Target, a YhcH/YjgK/YiaL family protein from Planctomycetales (possibly one domain of it): MQTVIIDELANQHFYSHCHPAITRALQFLASPAAHELPTGKHRLDSDALIAIVEEYQTKQPTDAVWESHRKYVDVQYIVRGEEAFGLARTSDNLAIRTPYSDERDVVFYGPGTQRFVASAGMFLVFFPQDIHAPGLAVNEPSPVRKIVMKVRGDWGFNQD
Starting binder, a 76-residue minibinder: MESSKISALQIRRIEYEGREYDAAIVDDIEQYRDASGRVVTEVVDHRARVTGPVDVDITIDFEGPTARIRDVERVR

Predicted structure:
Amino acid sequence: MQTVIIDELANQHFYSHCHPAITRALQFLASPAAHELPTGKHRLDSDALIAIVEEYQTKQPTDAVWESHRKYVDVQYIVRGEEAFGLARTSDNLAIRTPYSDERDVVFYGPGTQRFVASAGMFLVFFPQDIHAPGLAVNEPSPVRKIVMKVRGDWGFNQD
Amino acid sequence: MESSKISALQIRRIEYEGREYDAAIVDDIEQYRDASGRVVTEVVDHRARVTGPVDVDITIDFEGPTARIRDVERVR
């Protein structure tokens, strides 16, 4: 069974004693500054903390792209709309379609079988073990505004 | 209806005997689409790990975002 941090941003204050970099990302998401960012990529602290503000139509599950990262943890926060996430773990032994690219910080996989529907106000945290397929339609393609925080670090948080 | 099962991990604060602890709460969640097409979310099990007194197990009841201690049992 896939285990991933999934919570409401209203509960971010409970995360003050977890990994400091995750705490920092959640605090930013909860701040007024996060709501004022235009779409695009924003380097909030060089390559250590990046906010990517996206607006898009969700895509059909047949177009899902399953991926994981090694250098960055994702904190993905749904601002408006709803989005399904494919979820799996590296220990699920999904087929590797594209080997890890150091330049892009990504591995691509064949499809998993689990999914979770997130609505506005929810965030998910994806560590290196968390394979995810974001941006999926719940029913028909629909508009989503999302902020993805990319948090650079030495990731042992889920391993404790 | 198609269903999906995942485990959601959430961090909470709980109080036991005058001290506060972080708890890692894990909900086993099932989501499925009902006949009208709405996504229904059900918590089908849950468990907790508390970072605190090593000689107790704590059973936690959930009421929204706040966990409450229901039972305490000493670990032998």

The binder meets the target mainly through two of its strands. Strand 1, from Ser4 to Arg13, runs along target residues Thr3 to Asp7 and on to the helical Phe14 and Tyr15. Many of its contacts there are backbone hydrogen bonds. Strand 2 brings Ile29, Gln31 and Arg33 to the target's Arg115, Phe116 and Val117 and to the loop at Val138 and Asn139. The site is therefore mixed: exposed strand backbone, greasy and aromatic patches, and charges at Asp7 and Arg115.

Every structure and every binding effect described here is computed, not measured at the bench. Each trial starts from the parent sequence, meaning the best design so far, which at first is the starting binder.

## Trial 1: K5S/S7A/I11P/G52A

Three of these changes sit in strand 1. Lys5 packs against the target's Met1 and makes a backbone hydrogen bond to Gln114; Ser7 pairs by backbone with Gln2 and Val4 and packs on Thr3; Ile11 packs on Tyr15 and bonds to it through its backbone. Gly52, in a loop, has no steady target contact.

Judged against the parent sequence, K5S/S7A/I11P/G52A is predicted to confer far poorer binding to the target, so the parent stays. Ser5 hardly reaches Gln114, Ala7 loses Gln2, and Pro11 keeps packing on Tyr15 without the backbone bond. Binder Arg12 and Arg13 also lose contacts with Asn11 and Phe14. Proline is a likely contributor, since it suits a hydrogen-bonded strand poorly, but the four changes are not separated.

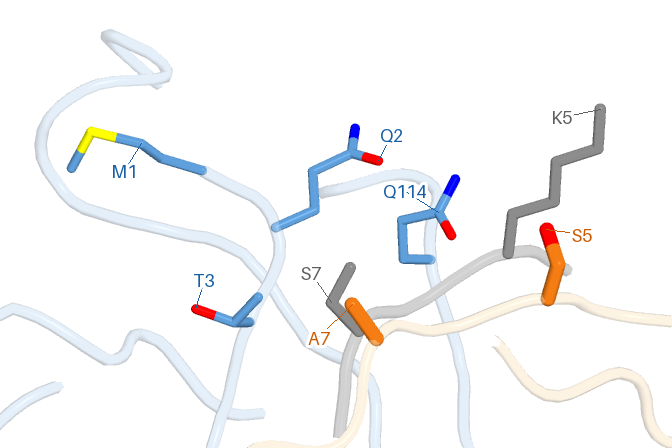
Close-up of K5S and S7A, with the old side chains in gray, the new ones in orange and target residues Met1, Gln2, Thr3 and Gln114 in blue. In every panel, a dashed line is a polar contact in that particular model; the text follows the consensus of the predictions, so the two can differ.

## Trial 2: I6F/S7A/L9R/I11A

All four changes fall in strand 1. Ile6 packs on the target's Gln114 and Phe116, and Leu9 packs on Thr3 and Ile5 while pairing by backbone with Val4 and Ile6. Ser7 and Ile11 make the contacts described above.

I6F/S7A/L9R/I11A, applied to this binder, is predicted to yield a far looser binder of the target, and none of it is carried forward. The model finds no reliable placement for the variant, so there are no new contacts to read. Altering four neighboring interface residues at once may simply be too much, and no single one can be blamed.

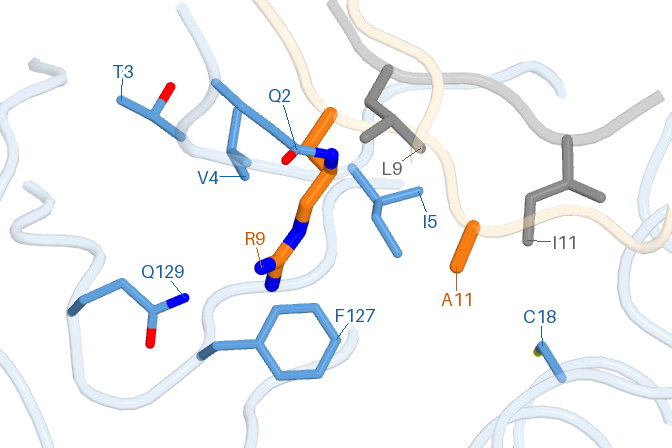
Close-up of L9R and I11A, with target residues including Thr3, Val4 and Ile5.

## Trial 3: S7I

Ser7 is changed alone. In the parent sequence it pairs by backbone with the target's Gln2 and Val4 and packs on Thr3.

Relative to the parent sequence, S7I is predicted to make the interaction with the target neither stronger nor weaker, and the parent is kept. Ile7 now makes a backbone hydrogen bond to Thr3. Because the strand still bonds through its backbone here, the side chain may matter little.

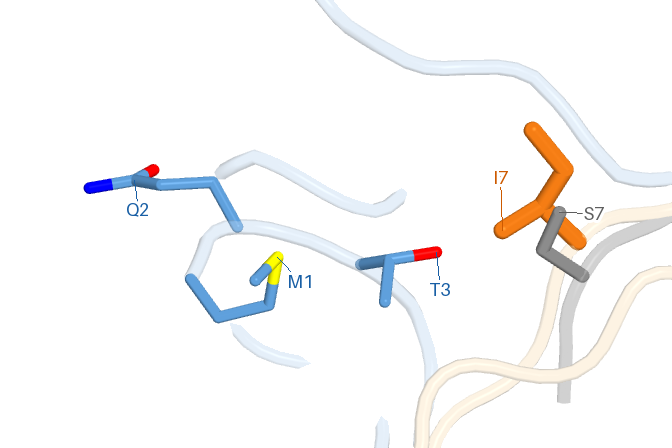
Close-up of S7I, with target residues Met1, Gln2 and Thr3.

## Trial 4: L9R/Q10K/I11L/I29F

Leu9 and Ile11 have the contacts already given. Gln10 reaches the backbone of the target's Ile6 with its side chain and packs on Asp7. Ile29, in strand 2, packs on Phe116.

L9R/Q10K/I11L/I29F in the binder, when compared with the parent sequence, is predicted to produce about equivalent binding, so the parent stays. Arg9 keeps Leu9's contacts and adds hydrogen bonds to Thr3. Lys10 loses the bond to Ile6 but still packs on Asp7, while Leu11 and Phe29 keep the contacts of the residues they replace. The preserved contacts probably explain the small effect.

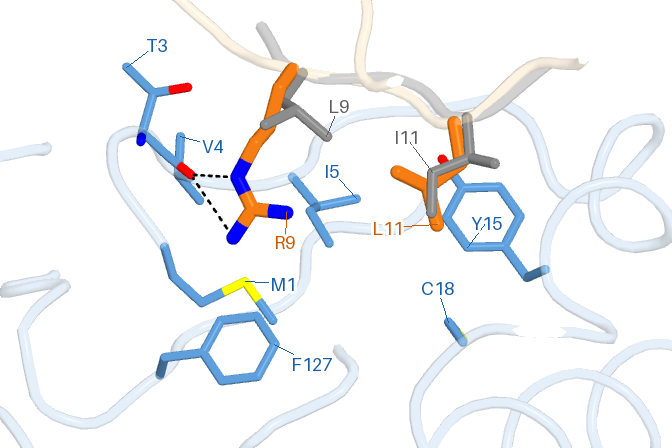
Close-up of L9R and I11L, with target residues including Thr3, Ile5 and Tyr15.

## Trial 5: R33M

Arg33 sits in strand 2. Its side chain hydrogen-bonds to the backbone of the target's Val138 and to Asn139, but it also lies close to Arg115, another positive charge.

The computed ranking of R33M against the target places it above the parent sequence, by a plain margin. R33M is carried forward. Met33 only packs on Asn139, so two hydrogen bonds are given up. Relief from the like charge at Arg115 may compensate, though the contacts alone do not prove it.

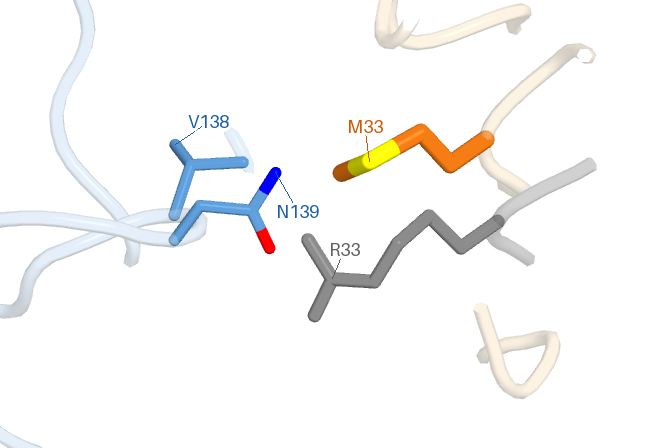
Close-up of R33M, with target residues Val138 and Asn139.

## Trial 6: K5Y/I6F/L9S/Q31I

In the new parent, Lys5 keeps its backbone hydrogen bond to the target's Gln114, and Ile6 and Leu9 hold their earlier contacts. Gln31, in strand 2, packs on Phe116 and Val117 and bonds to the backbone of Val117 through its side chain.

With K5Y/I6F/L9S/Q31I in place, the binder is predicted to underperform the parent sequence by a wide margin, and the parent stands. No dependable pose emerges. Isoleucine cannot replace the side-chain hydrogen bond of Gln31, which may be part of the trouble, but the four effects remain tangled.

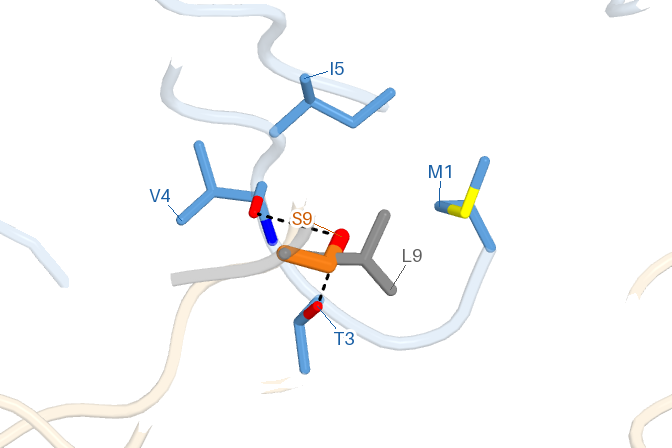
Close-up of L9S, with target residues Met1, Thr3, Val4 and Ile5.

## Trial 7: I6F/I11A/V26T/I29L

Ile6 packs on the target's Gln114 and Phe116, Ile11 packs on Tyr15 and bonds to it by backbone, Val26 packs on Thr3, and Ile29 packs on Phe116.

Judged against the parent sequence, I6F/I11A/V26T/I29L is predicted to confer much diminished binding to the target; the parent is unchanged. Phe6 retains Phe116 but not Gln114. Ala11 keeps Tyr15 and touches Phe14, while Thr26 and Leu29 have no steady contact. The loss of greasy packing is a plausible cause, shared among the changes.

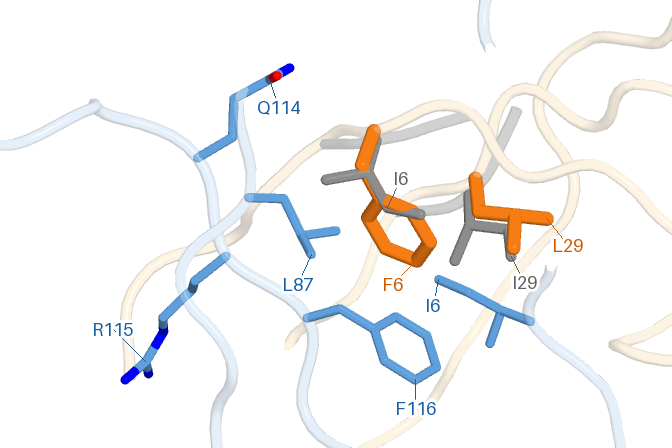
Close-up of I6F and I29L, with target residues including Gln114 and Phe116.

## Trial 8: R13N

Arg13, at the end of strand 1, packs on the target's Phe14.

R13N, applied to this binder, is predicted to yield a far looser binder of the target, and Arg13 is retained. The model cannot place the variant with any assurance. Asparagine is much shorter than arginine, so it may cover Phe14 poorly.

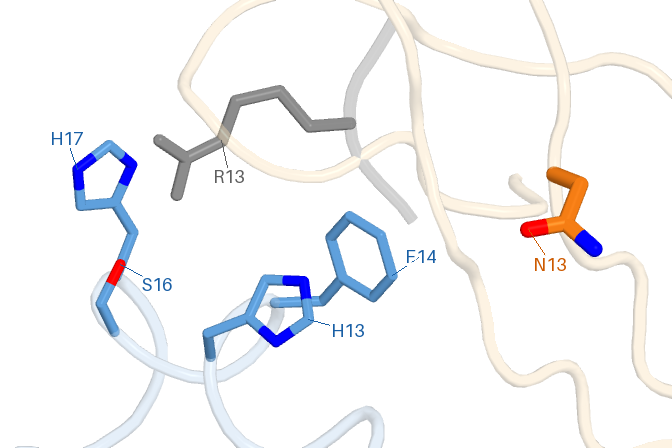
Close-up of R13N, the variant laid onto the earlier design's pose, with target residues His13, Phe14, Ser16 and His17.

## Trial 9: R13Y

The same arginine, packed on the target's Phe14, is now replaced by an aromatic residue.

Relative to the parent sequence, R13Y is predicted to make the interaction with the target far weaker, so Arg13 stays. Tyr13 pairs by backbone with Phe14 and packs on His17, but the side-chain packing on Phe14 is gone, as is binder Val26's contact with Thr3. Those losses may outweigh the new contacts.

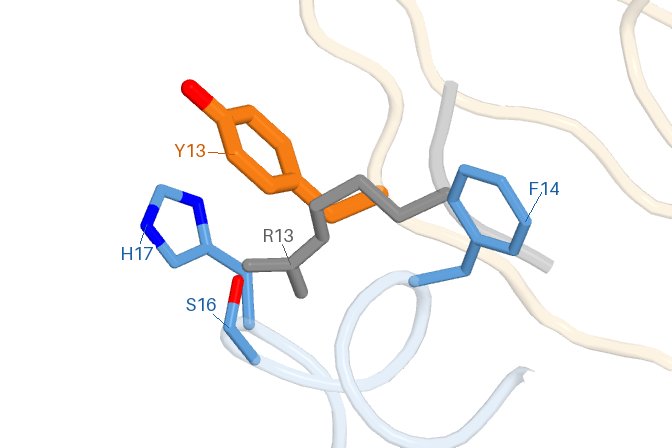
Close-up of R13Y, the old binder laid onto the new pose, with target residues Phe14, Ser16 and His17.

## Trial 10: R12Y

Arg12 forms a salt bridge with the target's Asp7 and packs on Asn11 and Phe14.

R12Y in the binder, when compared with the parent sequence, is predicted to produce far looser binding, and the change is dropped. The new pose is too uncertain to give contacts. Tyrosine carries no positive charge to answer Asp7, which is the likeliest reason.

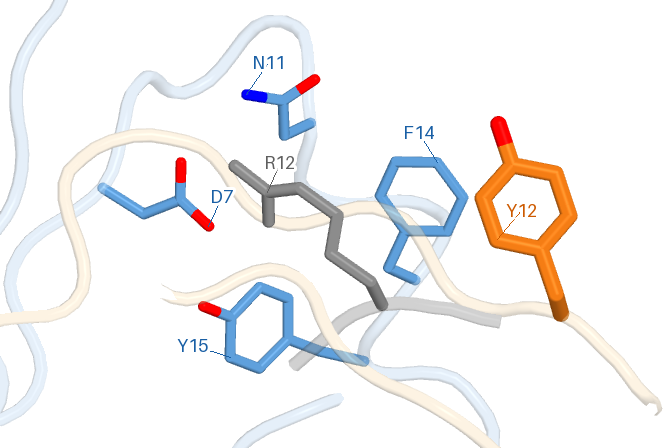
Close-up of R12Y, the variant laid onto the earlier design's pose, with target residues Asp7, Asn11, Phe14 and Tyr15.

## Trial 11: K5Q

Lys5 touches the target through a backbone hydrogen bond to Gln114.

The computed ranking of K5Q against the target places it far below the parent sequence, which therefore remains. No trustworthy pose is available. The old contact belongs to the backbone, which glutamine also has, so the contacts do not explain the size of the drop.

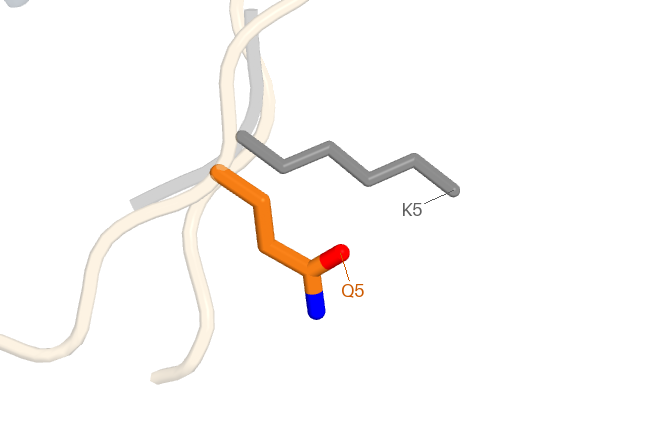
Close-up of K5Q, with no target residue close enough to be drawn.

## Trial 12: Q31V

Gln31 packs on the target's Phe116 and Val117, and its side chain bonds to the backbone of Val117.

With Q31V in place, the binder is predicted to fall far short of the parent sequence, and Gln31 is kept. The model does not settle on a pose. Valine can pack, but it cannot make a side-chain hydrogen bond, and that loss probably matters.

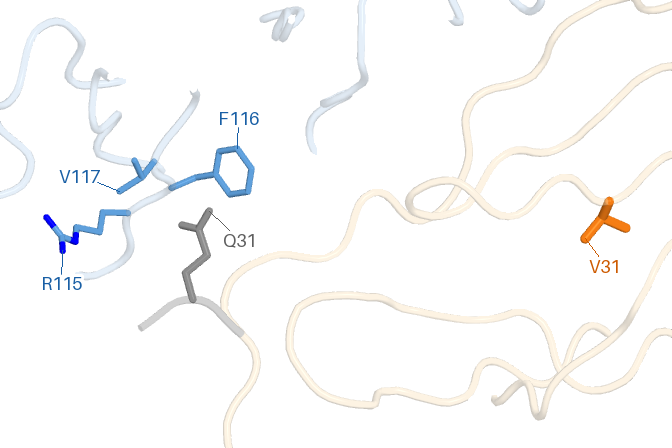
Close-up of Q31V, the variant laid onto the earlier design's pose, with target residues Arg115, Phe116 and Val117.

## Trial 13: D27L/M33R/T51N/G52A

Met33 packs on the target's Asn139, and M33R restores the starting residue. Asp27 in strand 2 and Thr51 and Gly52 in a loop have no steady target contact.

Judged against the parent sequence, D27L/M33R/T51N/G52A is predicted to confer greatly improved binding to the target, and all four changes are carried forward. Arg33 recovers its bonds to the backbone of Val138 and to Asn139. Elsewhere, binder Asp22 gains a hydrogen bond to His17 and Thr66 packs on Glu8, while Val26 loses Thr3. Leu27, Asn51 and Ala52 still touch nothing steadily, so the contacts only partly account for the gain, and it cannot be assigned to any one change.

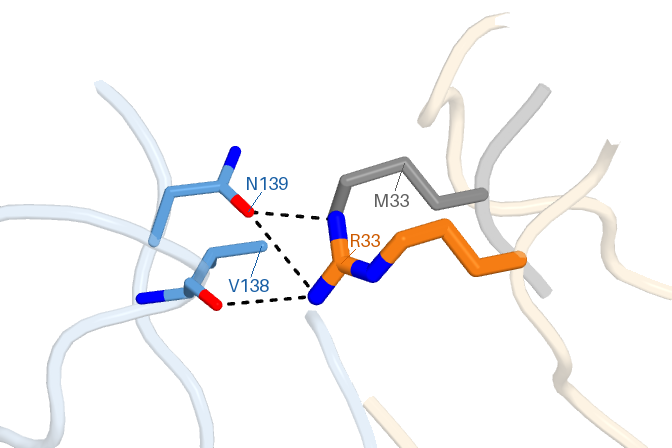
Close-up of M33R, with target residues Val138 and Asn139.

## Trial 14: L9A/R13Q/R33Q/P65M

In this parent, Leu9 pairs by backbone with the target's Val4 and Ile6 and packs on Ile5. Arg13 packs on Phe14 and bonds to Ser16, Arg33 bonds to Val138 and Asn139, and Pro65, in a loop, packs on Phe116 and Met122.

L9A/R13Q/R33Q/P65M, applied to this binder, is predicted to yield a binder of the target roughly equivalent to the parent sequence, which is kept. Ala9 keeps only the backbone pairing, and Gln33 keeps only Asn139. Gln13 adds His17 and Met65 adds Ile6, but binder Asp22, Ile29 and Thr66 lose contacts. Gains and losses may roughly cancel.

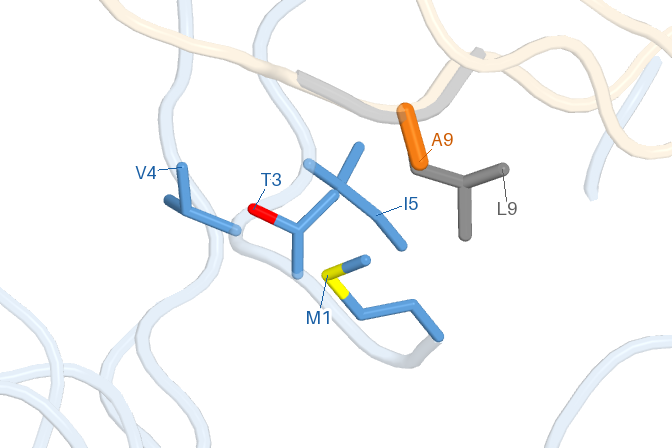
Close-up of L9A, with target residues Met1, Thr3, Val4 and Ile5.

## Trial 15: K5E/Q10N/R13P/R33H

Lys5 offers its backbone bond to the target's Gln114, and Gln10 bonds to the backbone of Ile6 and packs on Asp7. Arg13 and Arg33 have the contacts just described.

Relative to the parent sequence, K5E/Q10N/R13P/R33H is predicted to make the interaction with the target plainly weaker, so nothing is carried forward. Glu5 keeps the backbone bond. Asn10 loses Asp7, Pro13 loses Ser16, and His33 loses Val138; binder Asp22 also lets go of His17. These scattered losses probably add up, though their shares are unknown.

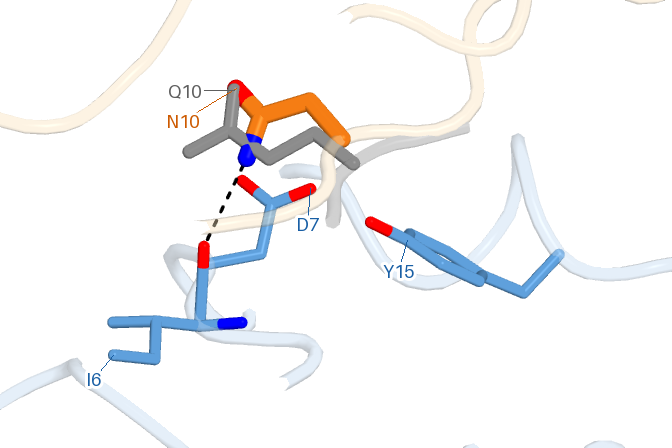
Close-up of Q10N, with target residues Ile6, Asp7 and Tyr15.

## Trial 16: M1S

Met1 lies in the binder's N-terminal loop and only grazes the target's Arg115 and Val117.

M1S in the binder, when compared with the parent sequence, is predicted to produce about equivalent binding, and the parent stays. Ser1 makes no steady contact, and there was little to lose.

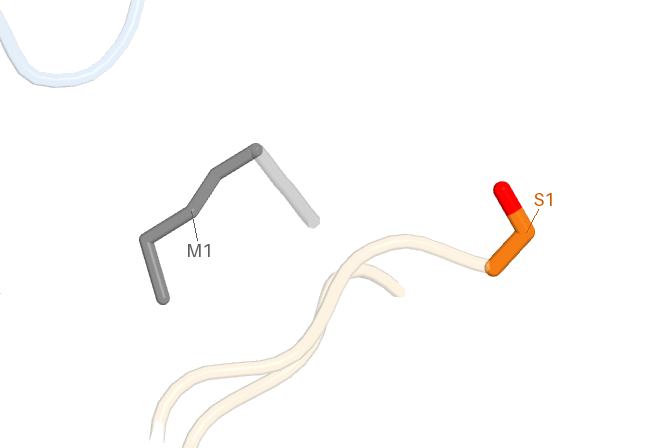
Close-up of M1S, the old binder laid onto the new pose, with no target residue close enough to be drawn.

## Trial 17: K5H

Lys5 again contributes its backbone hydrogen bond to the target's Gln114.

The computed ranking of K5H against the target places it about level with the parent sequence, which is retained. His5 makes the same backbone bond, which likely explains why the swap is tolerated.

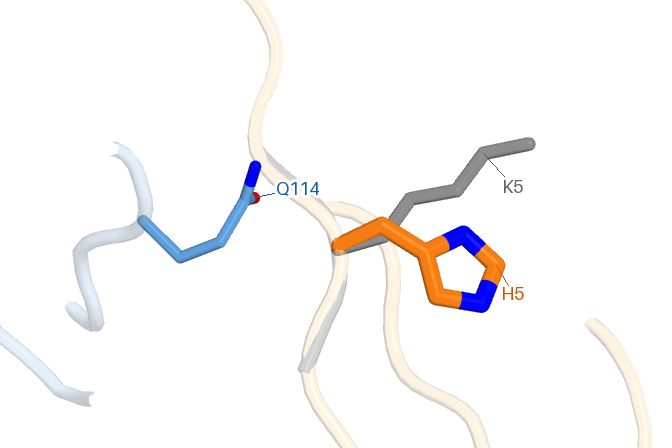
Close-up of K5H, with target residue Gln114.

## Trial 18: Q31E

Gln31 packs on the target's Phe116 and Val117 and bonds to the backbone of Val117 through its side chain.

With Q31E in place, the binder is predicted to match the parent sequence closely, and the parent is kept. Glu31 preserves all of those contacts and adds a salt bridge with Arg115; binder Arg13 also bonds to the backbone of His13. The extra charge pairing brings no clear predicted gain, and the contacts do not say why.

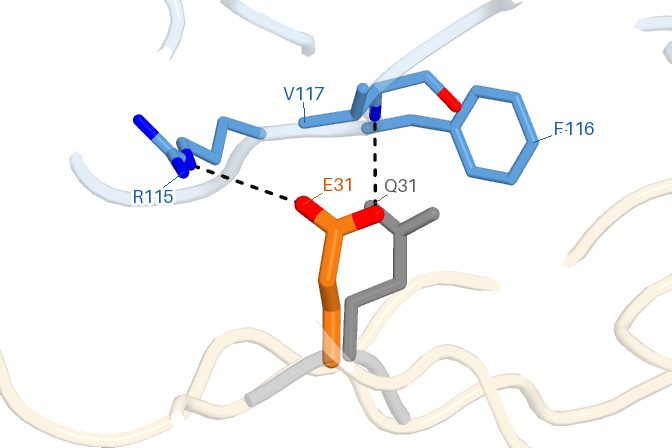
Close-up of Q31E, with target residues Arg115, Phe116 and Val117.

## The design that stands

The best design overall is the one from trial 13. It differs from the starting binder by D27L, T51N and G52A, with Arg33 back in place, and is predicted to bind far better than the start.

Final binder: MESSKISALQIRRIEYEGREYDAAIVLDIEQYRDASGRVVTEVVDHRARVNAPVDVDITIDFEGPTARIRDVERVR

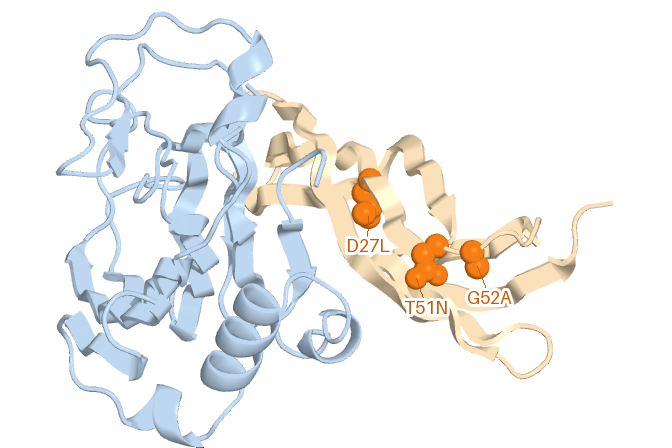
The whole final complex, with the target in pale blue, the binder in pale orange and the side chains that differ from the start as orange spheres.

## What this target wants from a binder

The predictions favor a strand laid along target residues Thr3 to Asp7, held largely by its backbone. Positions 7 and 9 tolerate varied side chains in some trials while that bonding persists. Position 5 is less clear: histidine is accepted, yet glutamine, tried in an earlier parent, is not.

Arg12 should keep its positive charge opposite Asp7. Position 13 favors a long side chain that packs on Phe14: asparagine and tyrosine fare badly alone, while glutamine is tolerated among other changes. Position 31 needs a polar side chain that reaches the backbone of Val117; glutamine and glutamate both do so, and valine fails.

Greasy residues suit positions 6, 11 and 29, near Phe116 and Tyr15. I6F appears only in trials that fare far worse, but never alone, so the warning is tentative, as is the one against proline within the strand. Position 33 depends on context: methionine helps in the starting binder, yet arginine returns in the best design. Finally, D27L, T51N and G52A arrive together with M33R, so residues away from the interface may matter, but which of them helps remains open.